Reshaping a nanobody against ENPP4

The surface this nanobody covers on the human enzyme ENPP4 mixes aromatic and acidic side chains with a hydrophobic patch and a polar stretch of histidine, serines and asparagine. Every structure and binding effect here is computed, and none of these binders has been made or assayed.

Target sequence: LPPKLLLVSFDGFRADYLKNYEFPHLQNFIKEGVLVEHVKNVFITKTFPNHYSIVTGLYEESHGIVANSMYDAVTKKHFSDSNDKDPFWWNEAVPIWVTNQLQENRSSAAAMWPGTDVPIHDTISSYFMNYNSSVSFEERLNNITMWLNNSNPPVTFATLYWEEPDASGHKYGPEDKENMSRVLKKIDDLIGDLVQRLKMLGLWENLNVIITSDHGMTQCSQDRLINLDSCIDHSYYTLIDLSPVAAILPKINRTEVYNKLKNCSPHMNVYLKEDIPNRFYYQHNDRIQPIILVADEGWTIVLNESSQKLGDHGYDNSLPSMHPFLAAHGPAFHKGYKHSTINIVDIYPMMCHILGLKPHPNNGTFGHTKCLLVDQWCI

Starting nanobody: EVQLVESGGGVVQPGRSLRLSCAASGFTFSRYAMHWVRQAPGKGLEWIGEIYHSGSTYYNPSLKSLVTISRDDSTNTLYLQMNSLRAEDTAIYYCARDYWGEARTSFFDYWGKGTLVTVSS

Co-folded model of the target and the binder:
């Protein structure tokens, strides 16, 4: 039988939620499988870039989805959550579902994972749902399990995406124990439903399942605002993205714009593109604007307004608050093993190994994840 | 303070056209991408389309042939032109201001109160 893999993302699931809240269903999943306590994600620590990094193994500068908001000055194209379907944006890399379904006698299925409703290199996931946030977790799960059970050629790789706890993290902030406890309990119930459904359909014993996330969440405050309009007249630049990493396209001399911004706040770093720290791997793509502003953790860049968010992400990827976790269960994985840290780009070569796929060139290191796998010599 | 006020709704016969307006105040309108969203009775929110500060427009593919979004930065006004209206276009229509860099949250930071359009014989 060909190996099968289901990749699940719960958006904005901060790694330390596992320590600070109760997850009976997820803990049972982990006890019978593996846990990676911290996944170091890619900068910027936003949803679209990190979901694409998981499935391509590439840093953002290499896969081209460099933010949730992008602008291409040559083509005048805009990218956003509401305008994410132009293949132009996605075609700088080949995601694993494309590689998978181009193999003989294989197909791929997707329930809402970013990019899966887009034809990338003229190839769209064999079975997919157009993104619609109002579609319940149960319906997404029903479609995925139906496709895993009933497709010809068989579905060997499937993805499932859910918007929480990210949405609630923005609304309440991660420090709101009462509201976050309620939200996280519901997510744990969904994980329980997932496992139970897979068992009832006879899929559980022979399906590899990865449960992960793209980033964490940090607390914001009206006391931690950076008013960009206090530092620079808005007529001097076009704003492509705002907070916590602002993307600045100068309308006047770039050095003039930089000089107006560099002393704006002690809680914000201002980088010319060529001066962005090498450790971010965030420089070598034309979609990265000539100047970026990176707020300190918990600070919000605003345009002379209050902020409505109580939690946010997008900050420096060295921050533990920005890190998700990874848990996995299935025939490819050990039982009861815990691992401290991997890089998010390492997930791609591991998945390729499990599926018997040749990975495209990528930034992941297979050796970082081989101790999770039963077929590898870990010592 | 940021305000968005929709107008131009009402009862209209099938097959006719209608133009909705959204008056913006309290912020520099010309800097922001703006959206139209609708909610039919008993249904969830449906995104209609957007217009960026550059004037570039993007539409829900199911509605693309029926709607046109425009903006007038000199009067801080967003427009939605709807043609060949059908009963299923009955909804509350909202304008909304884009919130930079969010994904998959359906989060716009400011919304209007909405204007009701009823398409009825």
């Amino acid at each position: 039988l060909p190996p099968k893999l289901l990749l699940v993302s719960f958006d904005g699931f901060r790694a330390d939620y596992l320590k600070n809240y109760e997850f009976p269903h997820l803990q049972n999943f982990i006890k019978e499988g593996v846990l990676v306590e911290h996944v170091k994600n890619v900068f910027i620590t936003k949803t679209f870039p990190n979901h694409y990094s998981i499935v391509t193994g590439l840093y953002e500068e290499s896969h081209g989805i460099v933010a949730n908001s992008m602008y291409d000055a040559v083509t005048k194209k805009h990218f956003s959550d509401s305008n994410d379907k132009d293949p132009f944006w996605w075609n700088e890399a080949v995601p694993i579902w494309v590689t998978n379904q181009l193999q003989e006698n294989r197909s791929s299925a997707a329930a809402m994972w970013p990019g899966t409703d887009v034809p990338i290199h003229d190839t769209i996931s064999s079975y997919f749902m157009n993104y619609n946030s109002s579609v319940s977790f149960e319906e997404r799960l029903n479609n995925i399990t139906m496709w895993l059970n009933n497709s010809n050629p068989p579905v060997t790789f499937a993805t499932l995406y859910w918007e929480e706890p990210d949405a609630s993290g923005h609304k309440y902030g991660p420090e709101d124990k009462e509201n976050m406890s309620r939200v996280l309990k519901k997510i744990d119930d969904l994980i329980g439903d997932l496992v139970q459904r897979l068992k009832m359909l006879g899929l559980w014993e022979n399906l590899n399942v990865i449960i992960t996330s793209d980033h964490g969440m940090t607390q914001c405050s009206q006391d931690r605002l950076i008013n960009l309009d206090s530092c620079i007249d808005h007529s001097y630049y076009t704003l492509i993205d705002l907070s916590p990493v602002a993307a600045i396209l100068p309308k006047i001399n770039r050095t003039e714009v930089y000089n107006k911004l560099k002393n704006c706040s002690p809680h914000m770093n201002v980088y010319l593109k060529e001066d962005i720290p090498n450790r971010f791997y965030y420089q070598h793509n034309d979609r990265i604007q000539p100047i970026i502003l990176v707020a300190d953790e918990g600070w919000t860049i605003v345009l002379n307004e209050s902020s409505q968010k109580l939690g946010d992400h997008g900050y420096d990827n060295s921050l533990p608050s920005m890190h998700p976790f990874l848990a996995a269960h299935g025939p490819a994985f050990h039982k009861g093993y815990k691992h401290s840290t991997i890089n998010i780009v390492d997930i791609y070569p591991m998945m390729c190994h499990i599926l018997g796929l040749k990975p495209h060139p990528n930034n992941g290191t297979f050796g970082h994840t081989k101790c999770l796998l039963v077929d590898q010599w870990c010592i | 303070e940021v305000q968005l006020v929709e107008s131009g709704g009402g009862v209209v016969q099938p097959g006719r056209s209608l133009r909705l307006s959204c008056a913006a105040s309290g912020f520099t309108f010309s800097r922001y991408a703006m959206h139209w969203v609708r909610q039919a009775p008993g249904k969830g929110l449906e995104w209609i389309g957007e217009i960026y500060h550059s004037g570039s427009t993007y539409y829900n593919p199911s509605l693309k042939s029926l709607v046109t979004i425009s903006r007038d930065d000199s009067t801080n006004t967003l427009y939605l032109q709807m043609n060949s209206l059908r009963a299923e276009d009955t909804a509350i229509y909202y304008c909304a201001r884009d919130y930079w860099g969010e994904a998959r949250t359906s989060f716009f930071d400011y919304w209007g109160k909405g204007t009701l359009v009823t398409v009825s014989s």

Numbering runs sequentially along each chain, without an antibody scheme. Each design mutates the best one so far, the incumbent.

What do E50N and Y99I do, given that Glu50 in CDR2 hydrogen-bonds to target Ser82 and Tyr99 in CDR3 rests against target Lys309?

Prediction: The design ties with the starting nanobody, which stays. Asn50 only grazes Ser82 and Ile99 has no steady contact, suggesting that neither original interaction is essential.

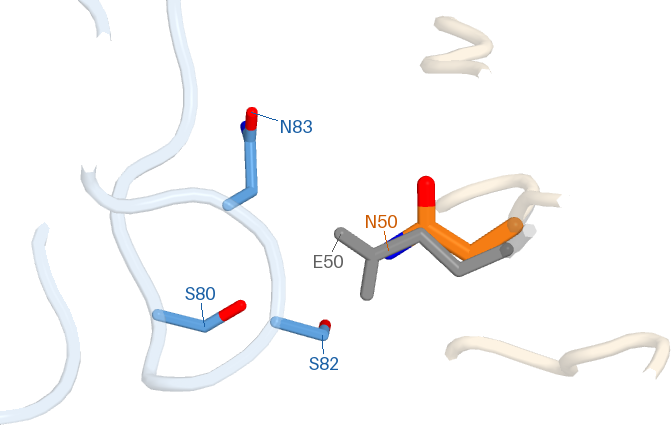
E50N, with the old side chain gray, the new one orange, and target Ser80, Ser82 and Asn83 blue. Each close-up shows one of several predicted models, with close polar atoms joined by dashes; the text follows the consensus of the predictions, so the two can differ.

What if E50S alone replaces the glutamate bonded to Ser82?

Prediction: It outperforms in silico and becomes the incumbent. Ser50 makes no lasting contact, but binder Thr28, His53 and Ser56 now reach target His234, Tyr71 and Lys76, respectively. A smaller side chain may let the loops settle differently.

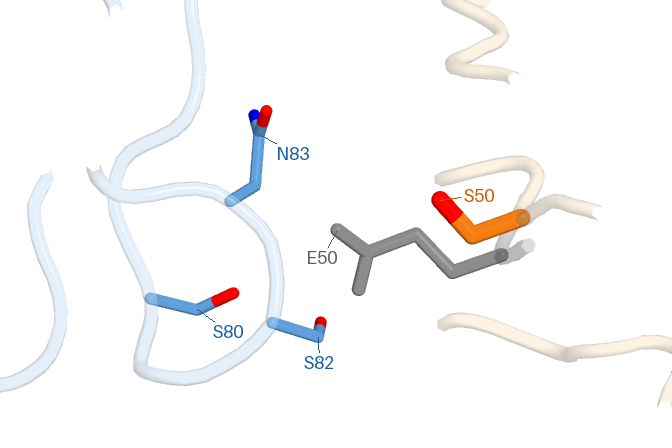
E50S beside target Ser80, Ser82 and Asn83.

How do S50N, F108M and Y110V fare, when only Tyr110 of the three even brushes the target, at Gln308?

Prediction: They slightly underperform. Asn50 hydrogen-bonds to target Ser82, Met108 and Val110 add no contacts, and binder Thr28 and His53 lose theirs, perhaps outweighing the gain.

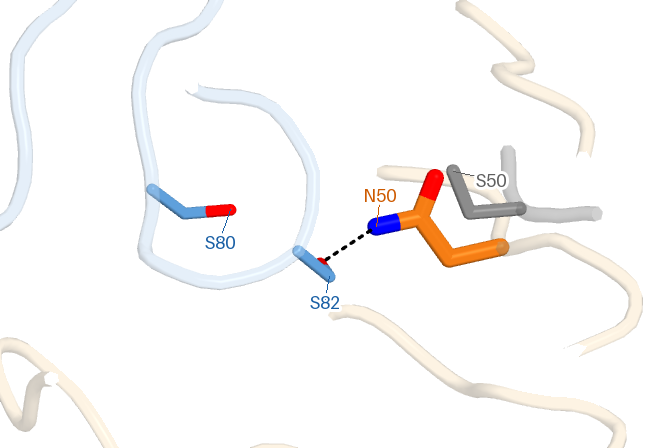
S50N near target Ser80 and Ser82.

What about S50N with Y52H, where Tyr52 lies against target His78 and hydrogen-bonds to Ser80?

Prediction: This pair underperforms in silico. Asn50 bonds to Ser82, but His52 keeps only the His78 packing, and binder Ser54 loses its bond to His78. Histidine may be too short to stand in for tyrosine's hydroxyl.

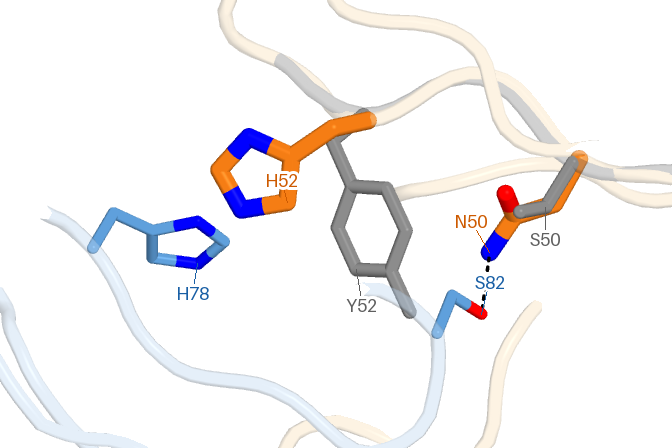
Y52H and S50N with target His78 and Ser82, the old binder overlaid on the new pose.

And S50N with S106E, replacing a CDR3 serine that skims target Asp81?

Prediction: The design underperforms the incumbent. Glu106 hardly reaches target His170 and Lys309, while binder Thr28 and His53 again disengage. An acid may suit this carboxylate-rich region poorly, though its effect is not isolated.

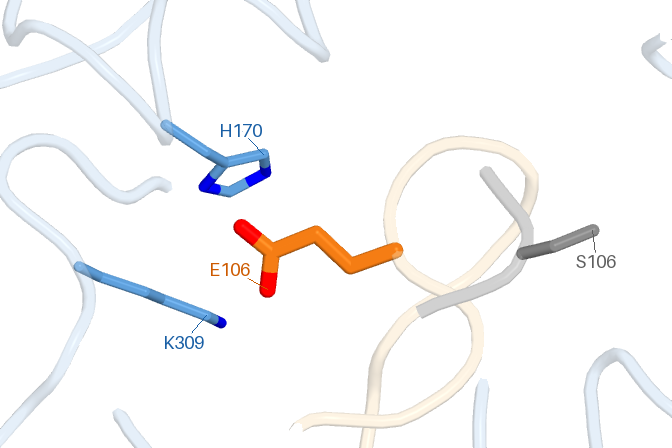
S106E with target His170 and Lys309, the old binder overlaid on the new pose.

Arg31 in CDR1 forms a salt bridge with target Asp229, hydrogen-bonds to Tyr237 and leans on His234 and Leu303. What follows from R31K plus S50N?

Prediction: In silico, the combination underperforms. Lys31 bonds to the backbone of His234 and Tyr237 but misses Asp229, so positive charge alone seems insufficient without arginine's reach and forked tip.

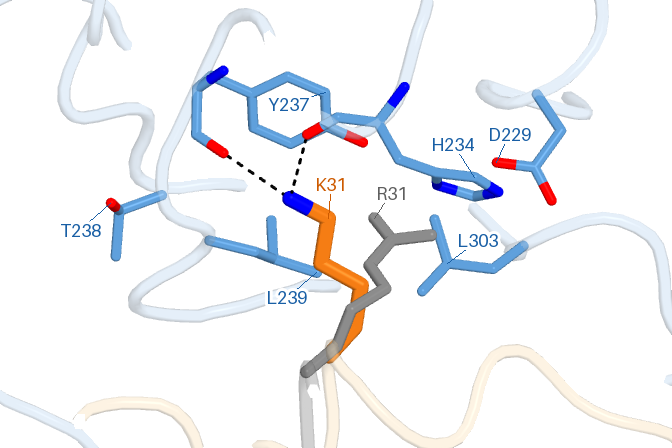
R31K among target Asp229, His234, Tyr237 and Leu303.

What happens with T28D, S50N, S54T, G55D and D98H together? Thr28 touches target His234, Ser54 meets Tyr71 and bonds to His78, Asp98 grazes Ser82, and Ser50 and Gly55 have no steady partners.

Prediction: The set outperforms in silico, and all five mutations carry forward. Binder Asn50 and Tyr52 hydrogen-bond to target Asn83, Thr54 adds packing against His78, and binder Tyr32 engages Leu303 and Glu305. Asp28, Asp55 and His98 touch little or nothing. The richer polar network may help, but no single mutation can take credit.

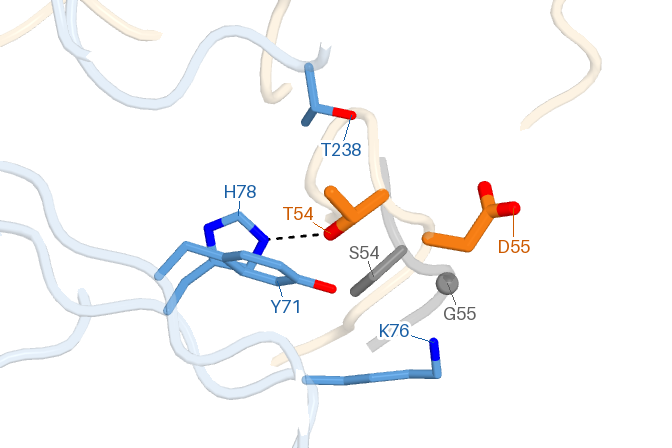
S54T and G55D near target Tyr71, Lys76, His78 and Thr238.

Thr54 now sits against target Tyr71 and His78, while Ser106 is free. What do T54D and S106K change?

Prediction: Performance is about level, so the incumbent stays. Asp54 keeps the His78 hydrogen bond but sheds the packing, and Lys106 meets target Ser133. Gains and losses may cancel.

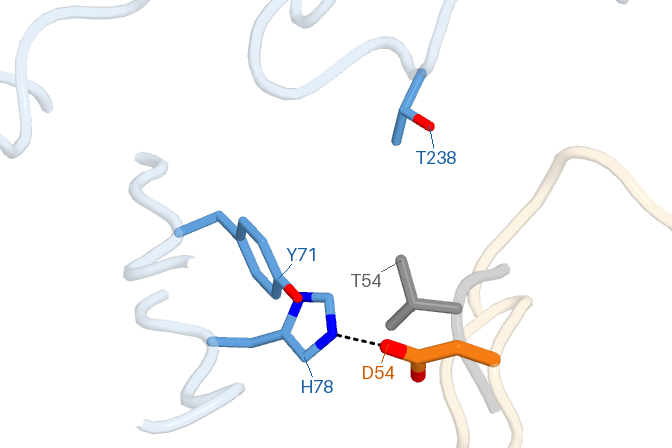
T54D beside target Tyr71, His78 and Thr238.

How does CDR1 take F27E, R31N and Y32H? Phe27 brushes target Glu305, Arg31 pairs with Asp229, and Tyr32 contacts Leu303 and Glu305.

Prediction: The design underperforms by a wide margin. Asn31 holds only His234, His32 scarcely reaches tyrosine's partners, and Glu27 puts negative charge beside Glu305. The missing salt bridge and added repulsion are both plausible causes.

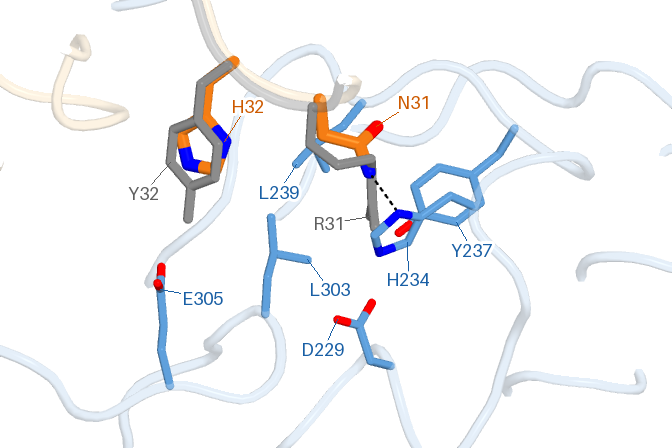
R31N and Y32H with target Asp229, His234, Leu303 and Glu305.

What of D28T, S56E and F107A, where Asp28 grazes target His234, Ser56 bonds to the Lys76 backbone and Phe107 rests on Asp81?

Prediction: They roughly match the incumbent and are not kept. Glu56 lies along Lys76 and bonds to target His78, possibly offsetting the packing that Ala107 gives up.

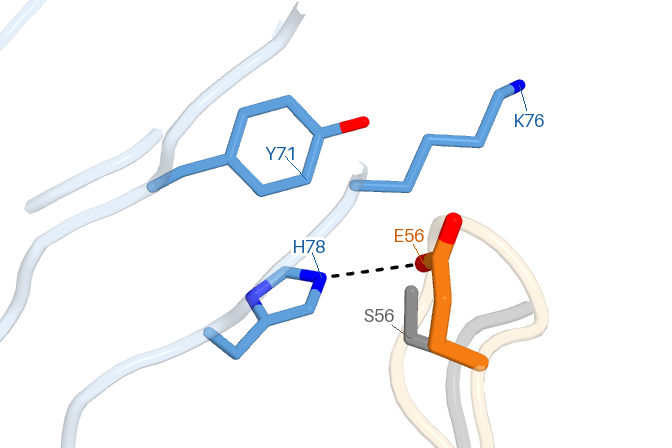
S56E near target Tyr71, Lys76 and His78.

What if F107A removes that ring from Asp81 while S106K lengthens the unengaged serine?

Prediction: Another tie leaves the incumbent in place. Lys106 hydrogen-bonds to target Gln308, while binder Glu102 loses its salt bridge to Lys309 and gains a bond to His313. The ring at 107 appears dispensable.

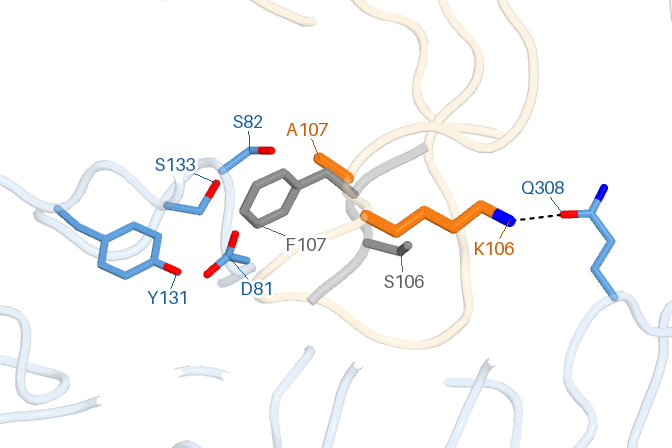
F107A and S106K with target Asp81, Ser82, Ser133 and Gln308.

How does Y99I do alone, taking the tyrosine away from target Lys309?

Prediction: It slightly outperforms in silico and becomes the incumbent. Ile99 has no steady target partner, and binder Phe107 gains contact with Ser82. The contacts do not clearly explain the improvement.

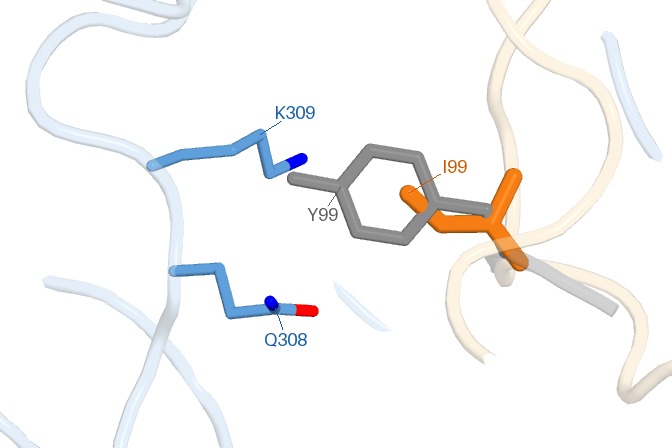
Y99I near target Gln308 and Lys309.

Asp28 now hydrogen-bonds to target His234, which binder Ser30 skims. What comes of D28T and S30H, with I99Y reversing the last change?

Prediction: The trio underperforms slightly. His30 settles against His234 and Tyr99 regains Lys309, but Thr28 loses the hydrogen bond. That loss or the reversal could be responsible.

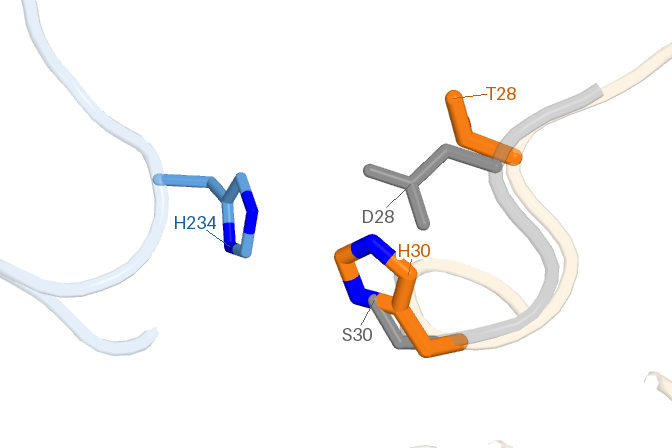
D28T and S30H beside target His234.

What about T54D with F107S, when Thr54 contacts target Tyr71 and His78, and Phe107 covers Asp81 and Ser82?

Prediction: By a small margin, this design outperforms in silico and takes over. Asp54 retains the His78 bond, and Ser107 hydrogen-bonds to Asp81. A hydroxyl plausibly suits that carboxylate better than a phenyl ring, although neither mutation is tried alone.

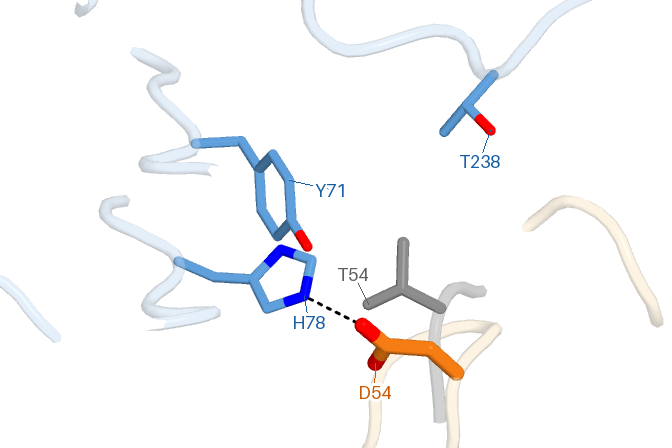
T54D with target Tyr71, His78 and Thr238.

That design is the best overall. Carrying T28D, E50N, S54D, G55D, D98H, Y99I and F107S, it far outperforms the start in silico, with a confidently modelled interface.

Final nanobody: EVQLVESGGGVVQPGRSLRLSCAASGFDFSRYAMHWVRQAPGKGLEWIGNIYHDDSTYYNPSLKSLVTISRDDSTNTLYLQMNSLRAEDTAIYYCARHIWGEARTSSFDYWGKGTLVTVSS

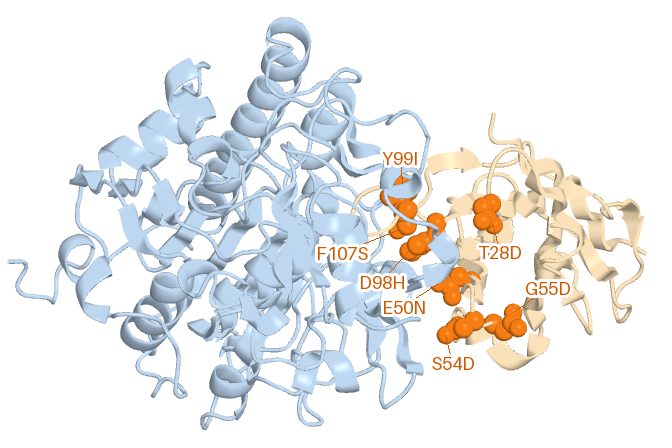
The final complex, with the target pale blue, the binder pale orange and mutated side chains as orange spheres.

What does ENPP4 want from a binder? The favored models share a CDR3 core that is never mutated here, so its importance is inferred from contacts. Trp100 covers the target's hydrophobic Leu239, Leu242 and Leu303, Gly101 offers backbone hydrogen bonds, and Ala103 fits against Thr47 and Phe48. Binder Arg104 lies among aromatic rings while pairing with Asp81 and Asp84, and binder Arg97 and Glu102 pair with Glu305 and Lys309.

Around that core, the predictions favor arginine at 31 for target Asp229, tyrosine at 52 for His78 and Ser80, and compact hydrogen-bonding side chains at 28, 50, 54 and 107, facing His234, Asn83, His78 and Asp81. They lean slightly toward isoleucine at 99. On the evidence of combined mutations, they argue against shortening Arg31 or Tyr52, and against placing glutamate at 27 or 106.